# Mutating a minibinder against the YjcQ protein

An isoleucine at the very tip of the target chain marks one edge of the binding site on the YjcQ protein, offering both a greasy side chain and a backbone that can accept a hydrogen bond. The rest of the site is mostly helical. The binder has 71 residues, arranged as two short strands followed by two helices. All structures and binding effects here are computed estimates that only experiments could confirm.

Target sequence: MARDDYFVLVYKILSYLYAVLKEGRPPEEKLLRHDSPLLGVNEVYWTYIMEHLVQDGLVSGLTITPAWGGAKVISALDHCQITPDGIAYLMENSLLAKARELLKDVKAMTPFI

Starting binder: NNNFFAESGMTYEEMIEVMDLMMELMIAKEELLEMIESGKYSEKELNEIREEIKELMKKLEELIEKIEARQ

Folding the sequences together gives this model.
């Protein structure tokens, strides 16, 4: 698993959106783009992630339009907002809880590896 | 630096460091499992990855404890 793991990217996006929401400001489009320093992934994978965030009801405000050849275009990134379900996702999947879960899993491996 | 993620009790830099350590640990774990499954690697090679895993776990544990101690 790499820096482009689905969970890592979802957590980065939602955490950023939650932070800007609490500060009362819109997100910066450049940070939500696939080639941003925050994400740094190919556009196809990014589109998959953003579509699923919308489909799962974790974010709102995005515009998704079909393009020629069946591709999707995602726009209005500066209108993107985390939803209450997205906030619940962060609370249930807290980064520290996930880190402790990983540590527990690796520790369980140690006697056998 | 901006504290985009203050709601978790972490600074932005700490959040990135936690994520980076988690990713490095996941990668090292998967590499070790693949190396063991293949049966092609010496004990010296396997031990190098095991030591990397131990170091990553220690760093991640210490960072989590530091963050939680600020509660």
């Amino acid at each position: 698993m790499a820096r482009d793991d689905y969970f890592v990217l979802v957590y980065k996006i939602l955490s950023y959106l939650y932070a800007v929401l609490k500060e009362g400001r819109p997100p910066e489009e450049k940070l939500l783009r696939h080639d941003s320093p925050l994400l740094g992934v190919n556009e196809v994978y990014w589109t998959y992630i953003m579509e699923h965030l919308v489909q799962d009801g974790l974010v709102s405000g995005l515009t998704i339009t079909p393009a020629w050849g069946g591709a999707k275009v995602i726009s209005a990134l500066d209108h993107c907002q985390i939803t209450p379900d997205g906030i619940a996702y962060l609370m249930e999947n807290s980064l520290l809880a996930k880190a402790r879960e990983l540590l527990k899993d690796v520790k369980a491996m140690t006697p056998f590896i | 630096n901006n504290n985009f993620f203050a709601e978790s009790g972490m600074t932005y830099e700490e959040m990135i460091e936690v994520m980076d350590l988690m990713m490095e640990l996941m990668i090292a774990k998967e590499e070790l499992l693949e190396m063991i499954e293949s049966g092609k690697y010496s004990e010296k090679e396997l031990n190098e990855i095991r030591e990397e895993i131990k170091e990553l776990m220690k760093k991640l544990e210490e960072l989590i404890e530091k963050i939680e101690a600020r509660q």

Each design is made from, and compared with, the best design so far, called the parent. Every mutation is in the binder.

1. Leucine 33, in the binder's first helix, rests against target Met109. Does changing leucine 33 to valine hurt binding? No, predicted binding is essentially unchanged, and the parent stays. The shorter valine only grazes Met109, which suggests that this contact contributes little.

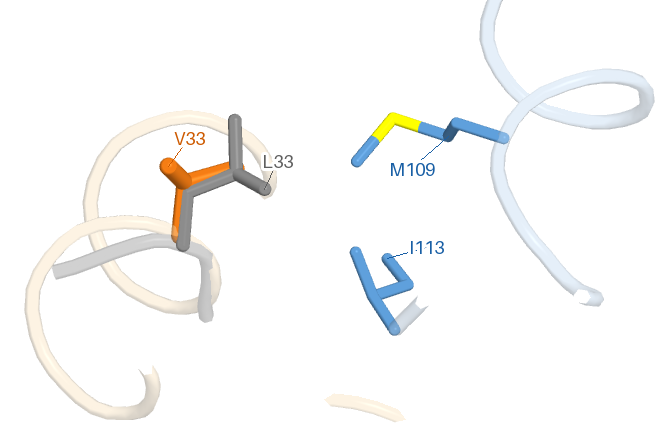
Leucine 33 to valine beside target Met109 and Ile113, with the old side chain gray, the new one orange and target residues blue. Only one of the repeated predictions is pictured each time, with dashes for its possible hydrogen bonds; the text follows the consensus of the predictions, so the two can differ.

2. Isoleucine 64, in the second helix, lies against target Ala99 and Arg100. In which direction does isoleucine 64 to tryptophan shift affinity? Downward; predicted affinity drops sharply, and the mutation is discarded. No reliable bound arrangement emerges, so there are no new contacts to inspect. The large indole ring may simply not fit where the binder's helix meets the target's.

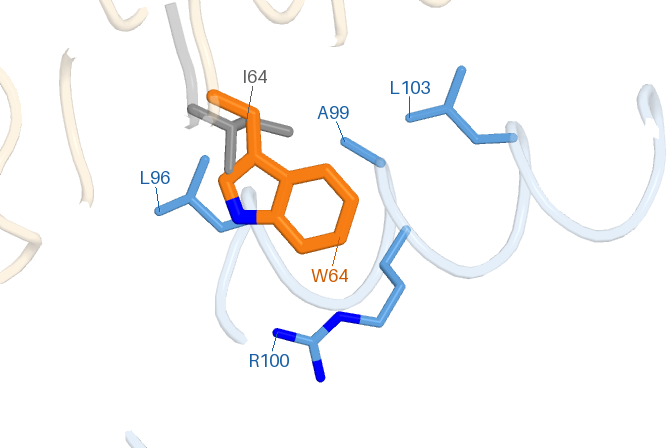
Isoleucine 64 to tryptophan, with target Leu96, Ala99, Arg100 and Leu103.

3. Methionine 19, in the first helix, touches target Tyr11, Lys12 and Leu95. Is binding enhanced by changing methionine 19 to alanine? Yes, predicted binding is greatly enhanced, and this design becomes the parent. Alanine keeps only the Lys12 contact, but the binder repositions: its Met15 now reaches target Tyr11, its Val18 target Leu96, and its Met22 target Val8. The long methionine may have propped the surfaces apart, so that trimming it lets its neighbours settle in.

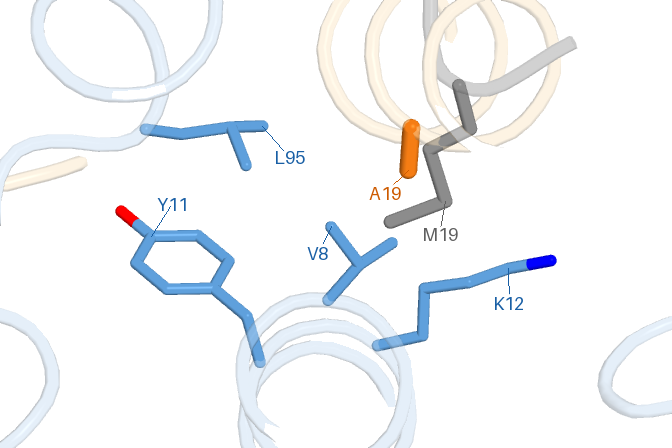
Methionine 19 to alanine, with target Val8, Tyr11, Lys12 and Leu95.

4. In this parent, isoleucine 36, late in the first helix, meets target Phe112, while isoleucine 64 still meets target Ala99 and Arg100. Would isoleucine 36 to proline, together with isoleucine 64 to proline, hurt the binder's grip? Yes, the pair is predicted to weaken binding and is not kept. Binder Pro36 has no lasting contact, Pro64 touches target Leu96, and binder Ile67 loses that same leucine. Proline lacks the backbone amide hydrogen that helices rely on, so either mutation could distort its helix.

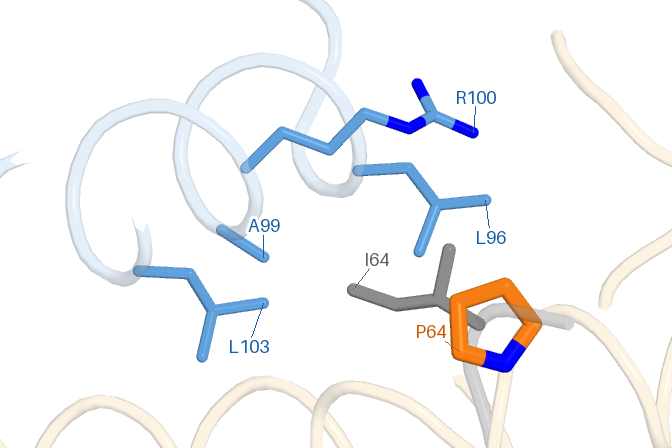
Isoleucine 64 to proline, with target Leu96, Ala99, Arg100 and Leu103.

5. Methionine 22, in the first helix, sits among target Val8, Leu95, Lys98, Ala99 and Leu102. Would methionine 22 to glutamate hurt how the binder sticks? Yes, it is predicted to hurt badly, so the parent stands. Glutamate stays against Lys98, Ala99 and Leu102 but gives up Val8 and Leu95. Contacts shuffle elsewhere too, with binder Val18 leaving target Leu96 and binder Ala19 reaching target Leu95. Burying a charge in this largely nonpolar pocket probably costs more than the nearby lysine can repay.

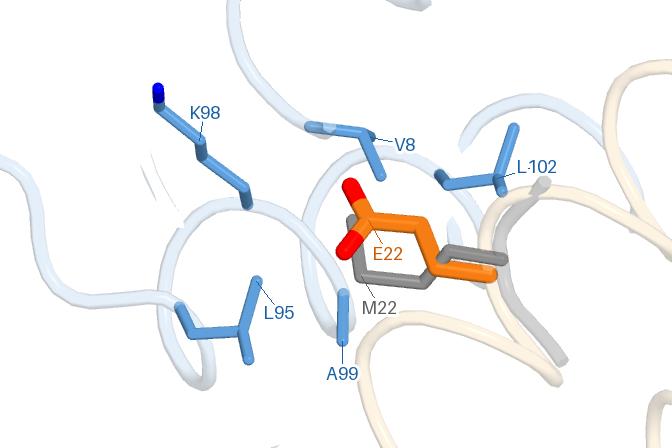
Methionine 22 to glutamate, with target Val8, Leu95, Lys98, Ala99 and Leu102.

6. Glutamate 7, on the first strand, touches target Ser94 and Leu96 and hydrogen-bonds to Ser94 and the backbone of Leu95 and Leu96. Does glutamate 7 to phenylalanine make this a weaker binder? Yes, it is computed to be much weaker and is dropped. The ring lies elsewhere, against target Ser15, Tyr18 and Leu90, and the first helix loses contacts with target Val8, Lys12 and Ser15. A carboxylate suits the exposed backbone amides at the start of a target helix, and phenylalanine's inability to bond there is a likely cause.

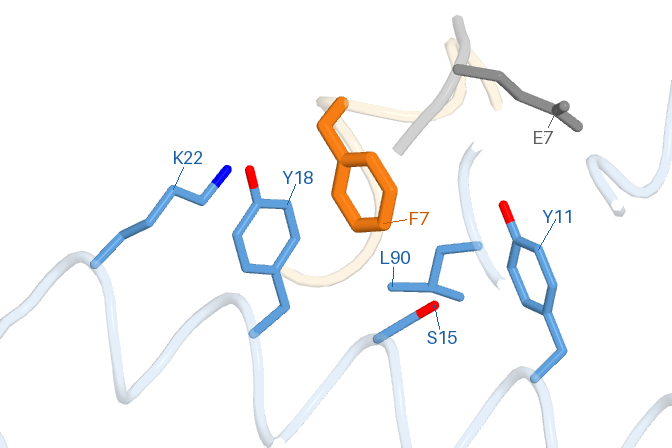
Glutamate 7 to phenylalanine, with the old binder laid onto the new pose near target Ser15, Tyr18 and Leu90.

7. Alanine 6, on the first strand, touches target Met91, and methionine 23, in the first helix, touches target Asp5, Val8 and Leu9. Is binding enhanced by alanine 6 to phenylalanine plus methionine 23 to leucine? Yes, modelled binding is enhanced, and both mutations join Ala19 in the new parent. Binder Phe6 lies against target Tyr11 and Ser15, Leu23 keeps target Asp5 and Val8, and binder Met15 gains target Lys12. The ring may cover more of the target helix, and leucine may fit more compactly, but neither mutation can be credited alone.

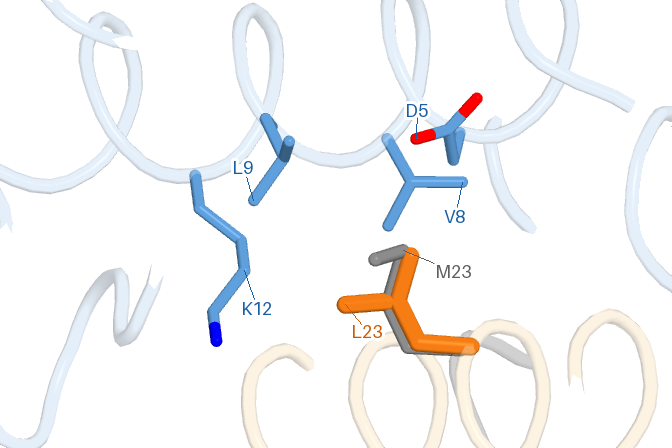
Methionine 23 to leucine, with target Asp5, Val8, Leu9 and Lys12.

8. Methionine 22 still fills its pocket around target Val8, Leu95 and Leu102, while isoleucine 27, farther along the helix, only brushes target Met1. Would methionine 22 to glutamate with isoleucine 27 to valine shift affinity up or down? Down; predicted affinity falls steeply, and the parent is retained. Binder Val27 still brushes Met1, but Glu22 holds only target Lys98 and Ala99. The binder moves, and its Glu7 loses the hydrogen bonds to target Ser94 and Leu95. Given design 5, the new glutamate is the likelier cause.

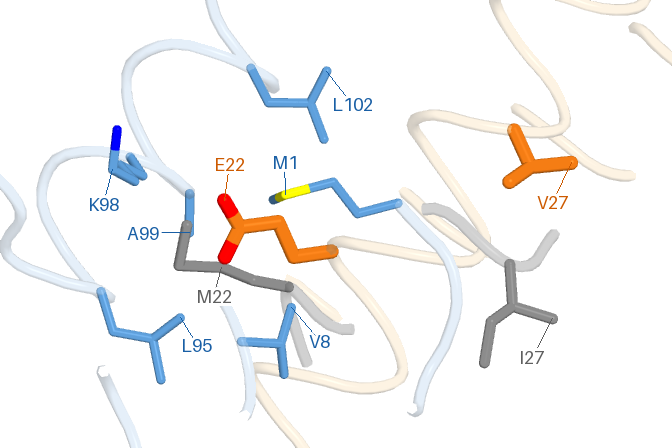
Methionine 22 to glutamate and isoleucine 27 to valine, with target Met1, Val8, Leu95, Lys98, Ala99 and Leu102.

9. Glutamate 7 bonds to target Ser94 and the Leu95 backbone, and tyrosine 12, early in the first helix, leans on target Ser15 and Tyr16. Is binding enhanced by glutamate 7 to asparagine with tyrosine 12 to threonine? No, predicted binding is greatly diminished, and neither mutation is kept. Binder Asn7 touches target Tyr18 instead, Thr12 finds no stable partner, and binder Met22 and Met26 lose target Val8 and Asp5, respectively. Losing the carboxylate, the aromatic ring or both could explain the drop.

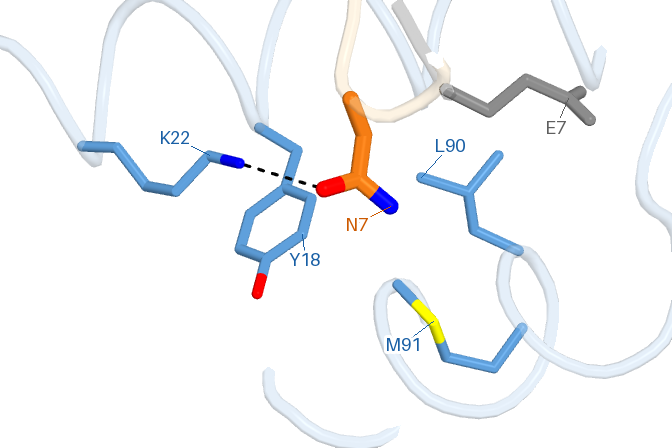
Glutamate 7 to asparagine, with the old binder laid onto the new pose near target Tyr18, Lys22, Leu90 and Met91.

10. Glutamate 30, in the first helix, touches target Met1, while glutamate 68, late in the second, touches target Leu96 and forms a salt bridge with Arg100. Would glutamate 30 to valine with glutamate 68 to leucine hurt the binder's grip? Yes, binding is expected to weaken greatly, so the parent remains. Binder Val30 makes no consistent contact, and Leu68 only skims Leu96 and Arg100. Binder Phe4 replaces Tyr12 against target Tyr16, and binder Leu23 loses target Val8. The missing salt bridge is a plausible cause, though its effect is not isolated.

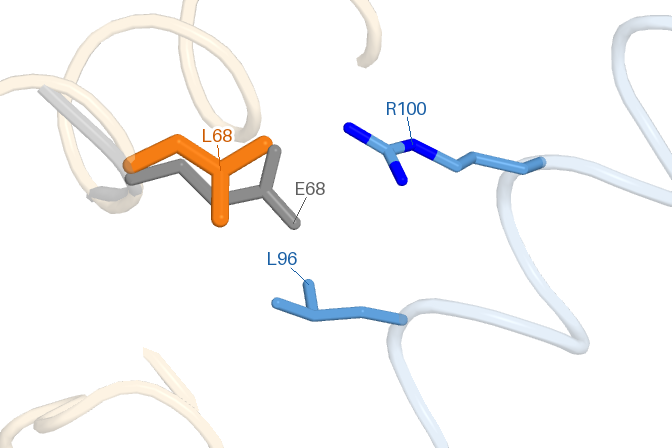
Glutamate 68 to leucine, with the old binder laid onto the new pose near target Leu96 and Arg100.

11. Isoleucine 36 now rests on the target's terminal Ile113. Would isoleucine 36 to leucine hurt how the binder sticks? No, no real effect is predicted, and the parent stays. Leucine meets neighbouring target Phe112 instead, apparently trading one hydrophobic contact for a comparable one.

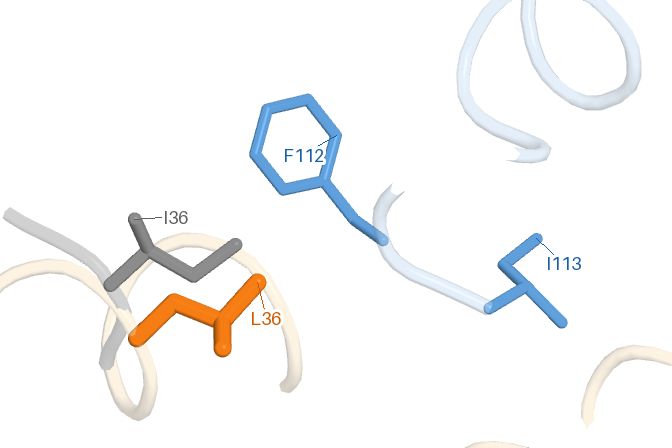
Isoleucine 36 to leucine, with target Phe112 and Ile113.

12. Glutamate 7 bonds to target Ser94 and the Leu95 backbone, and leucine 60, in the second helix, fits against target Ala99 and Leu103. Does glutamate 7 to tyrosine with leucine 60 to tryptophan make a weaker binder? Yes, a far weaker one is predicted, and it is set aside. The binder cannot be placed with confidence, so contacts offer no explanation. Tyrosine removes the carboxylate and tryptophan may crowd the helices, and either could be responsible.

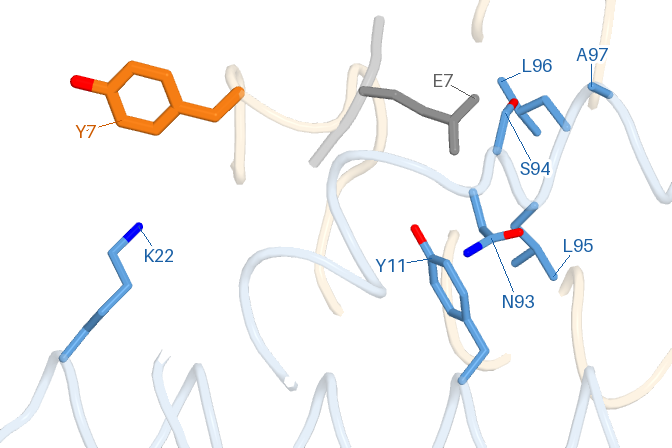
Glutamate 7 to tyrosine, with the variant laid onto the parent's pose near target Ser94, Leu95 and Leu96.

13. In the first helix, isoleucine 16 lightly touches target Lys12 and Leu38, and isoleucine 27 grazes target Met1. Does isoleucine 16 to lysine with isoleucine 27 to leucine hurt binding? Yes, it hurts predicted binding severely, and the parent is kept. Neither new side chain stays in touch with the target, the binder shifts, and its Glu7 lets go of target Ser94 and Leu95. The faint original contacts hardly explain so large a loss, although repulsion between the new lysine and target Lys12 is one possibility.

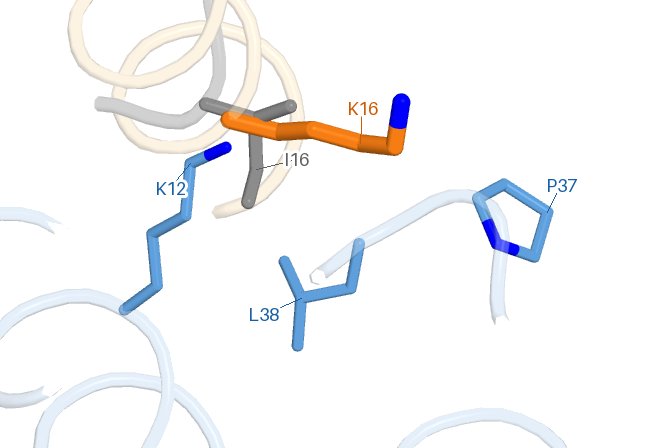
Isoleucine 16 to lysine, with target Lys12, Pro37 and Leu38.

14. Methionine 22 contacts target Val8, Leu95, Lys98, Ala99 and Leu102 in the current parent. Which way does methionine 22 to glutamate, on its own, shift affinity here? Downward; computed affinity drops a long way, and methionine stays. Glutamate keeps only Lys98 and Ala99, and as the binder shifts, its Glu7 leaves target Ser94 and Leu95 for Tyr18. This mutation therefore suffices for a large loss without the valine of design 8, probably because the pocket disfavors a charge.

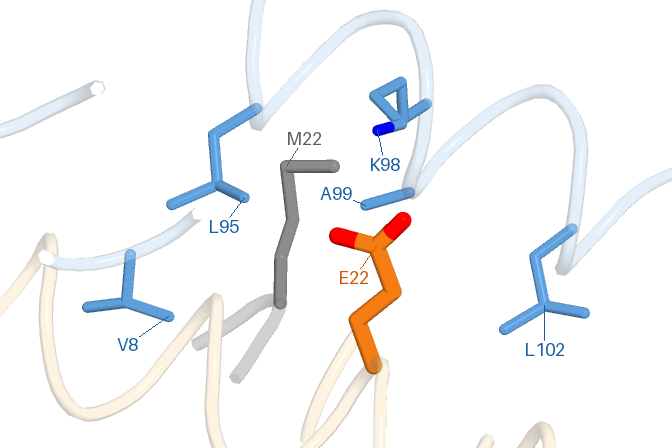
Methionine 22 to glutamate among target Val8, Leu95, Lys98, Ala99 and Leu102.

15. Leucine 46, early in the second helix, has no regular contact with the target. Is binding enhanced by leucine 46 to lysine? No, predicted binding is essentially unaltered, and the mutation is not adopted. Lysine also stays clear of the target, which probably explains why its charge is tolerated.

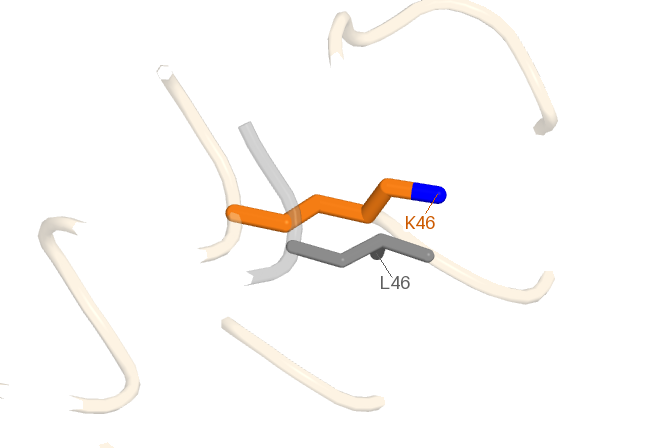
Leucine 46 to lysine, with no target residue close enough to be drawn.

16. Isoleucine 67, near the end of the second helix, lies on target Leu96. Would isoleucine 67 to tyrosine hurt the binder's grip? No, binding is expected to hold steady, and the parent is unchanged. The new tyrosine makes no lasting contact. Binder Phe6, Tyr12 and Ile16 gain target Tyr18, Ala19 and Lys12, respectively, while binder Met15 loses target Lys12 and Ser15. The gains may offset the losses, or the original contact may matter little.

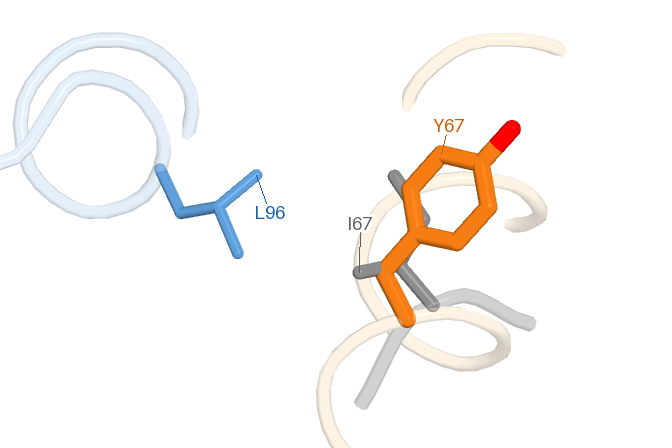
Isoleucine 67 to tyrosine, with target Leu96.

17. Asparagine 1, in the binder's opening loop, only just reaches target Tyr16, Ala19 and Arg25. Would asparagine 1 to valine hurt how the binder sticks? No, the prediction shows no real effect, and the parent carries on. Valine settles against target Ala19, but a small contact at a chain end probably adds little.

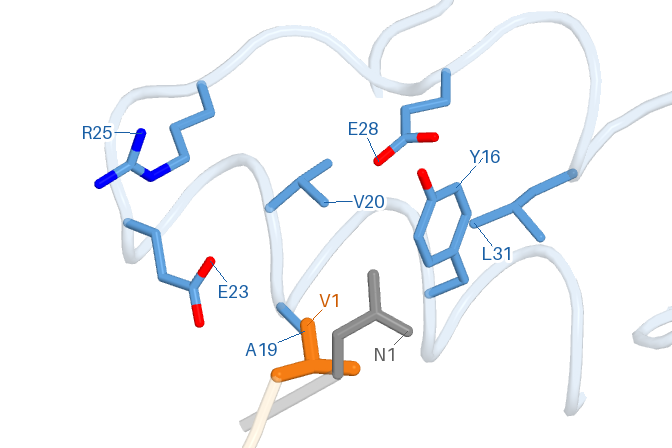
Asparagine 1 to valine, with target Tyr16, Ala19, Glu23 and Arg25.

18. Lysine 29, in the first helix, lies along target Met109. Does lysine 29 to methionine make this a weaker binder? No, modelled binding is about the same, and lysine is retained. Methionine touches target Met1, Val106, Met109 and Ile113. The contacts do not explain why this wider reach brings no predicted gain.

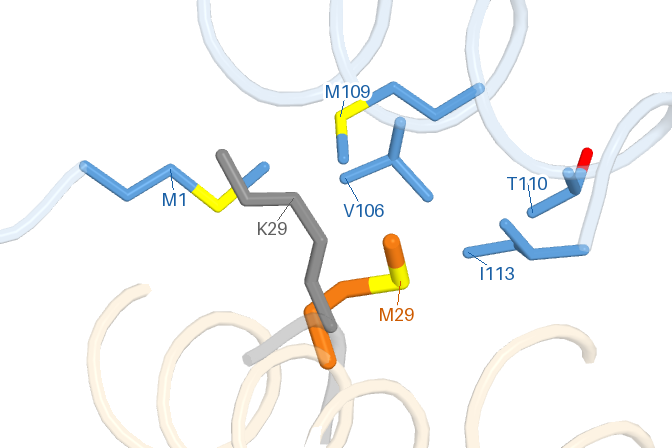
Lysine 29 to methionine, with target Met1, Val106, Met109 and Ile113.

19. Methionine 15, in the first helix, touches target Tyr11, Lys12 and Ser15. Does methionine 15 to glutamate hurt binding? No, predicted binding is essentially unchanged, and the parent stays. The new glutamate keeps Tyr11 and hydrogen-bonds to Ser15, while binder Glu7 exchanges its bonds to target Ser94 and Leu95 for hydrogen bonding to Tyr18. These more polar surroundings seem to accommodate a carboxylate, and the new bonds may compensate for those lost.

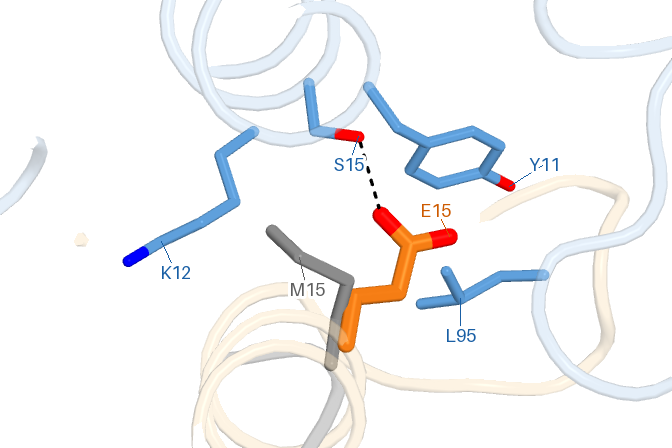
Methionine 15 to glutamate, with target Tyr11, Lys12, Ser15 and Leu95.

The best design overall is design 7, which carries alanine 6 to phenylalanine, methionine 19 to alanine and methionine 23 to leucine. It is predicted to bind far better than the starting binder, and its interface is modelled with confidence.

Final binder: NNNFFFESGMTYEEMIEVADLMLELMIAKEELLEMIESGKYSEKELNEIREEIKELMKKLEELIEKIEARQ

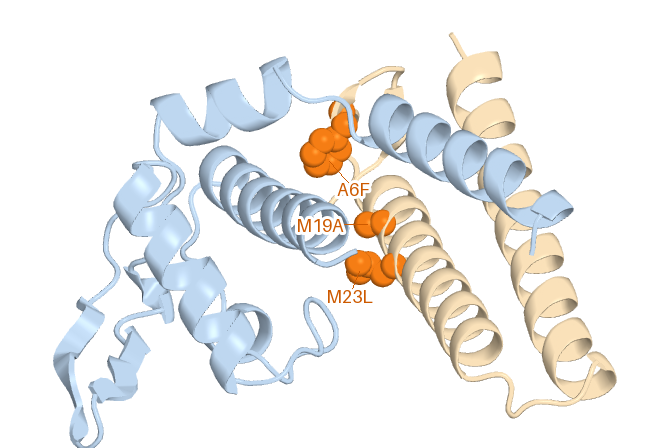
The whole final complex, with the target pale blue, the binder pale orange and the side chains that differ from the start shown as orange spheres.

The predictions favor a close, hydrophobic fit at the centre of this site. Binder position 22 wants a nonpolar side chain such as methionine among target Val8, Leu95 and Leu102, and position 19 does much better with small alanine than with methionine. Phenylalanine at 6 and leucine at 23 are favored as a pair. On the second helix, aliphatic Leu60 and Ile64 suit the target surface around Ala99, Arg100 and Leu103.

Around that centre, the predictions favor keeping binder Glu7, which bonds to target Ser94 and the Leu95 backbone. Every design that replaces it fares far worse, although the glutamate itself can change partners without penalty. The final model also has salt bridges from binder Asp20, Glu61 and Glu68 to target Lys12, Lys107 and Arg100, respectively, none of them tested alone.

The mutations to avoid are glutamate at binder position 22, tryptophan at 64 and phenylalanine at 7. Paired mutations also cast suspicion on helix prolines, tryptophan at 60, lysine at 16 and the loss of binder Tyr12, Glu30 or Glu68. Binder positions 1, 15, 29, 33, 46 and 67 tolerate the substitutions tried, as 36 tolerates leucine, but none of these changes improves predicted binding.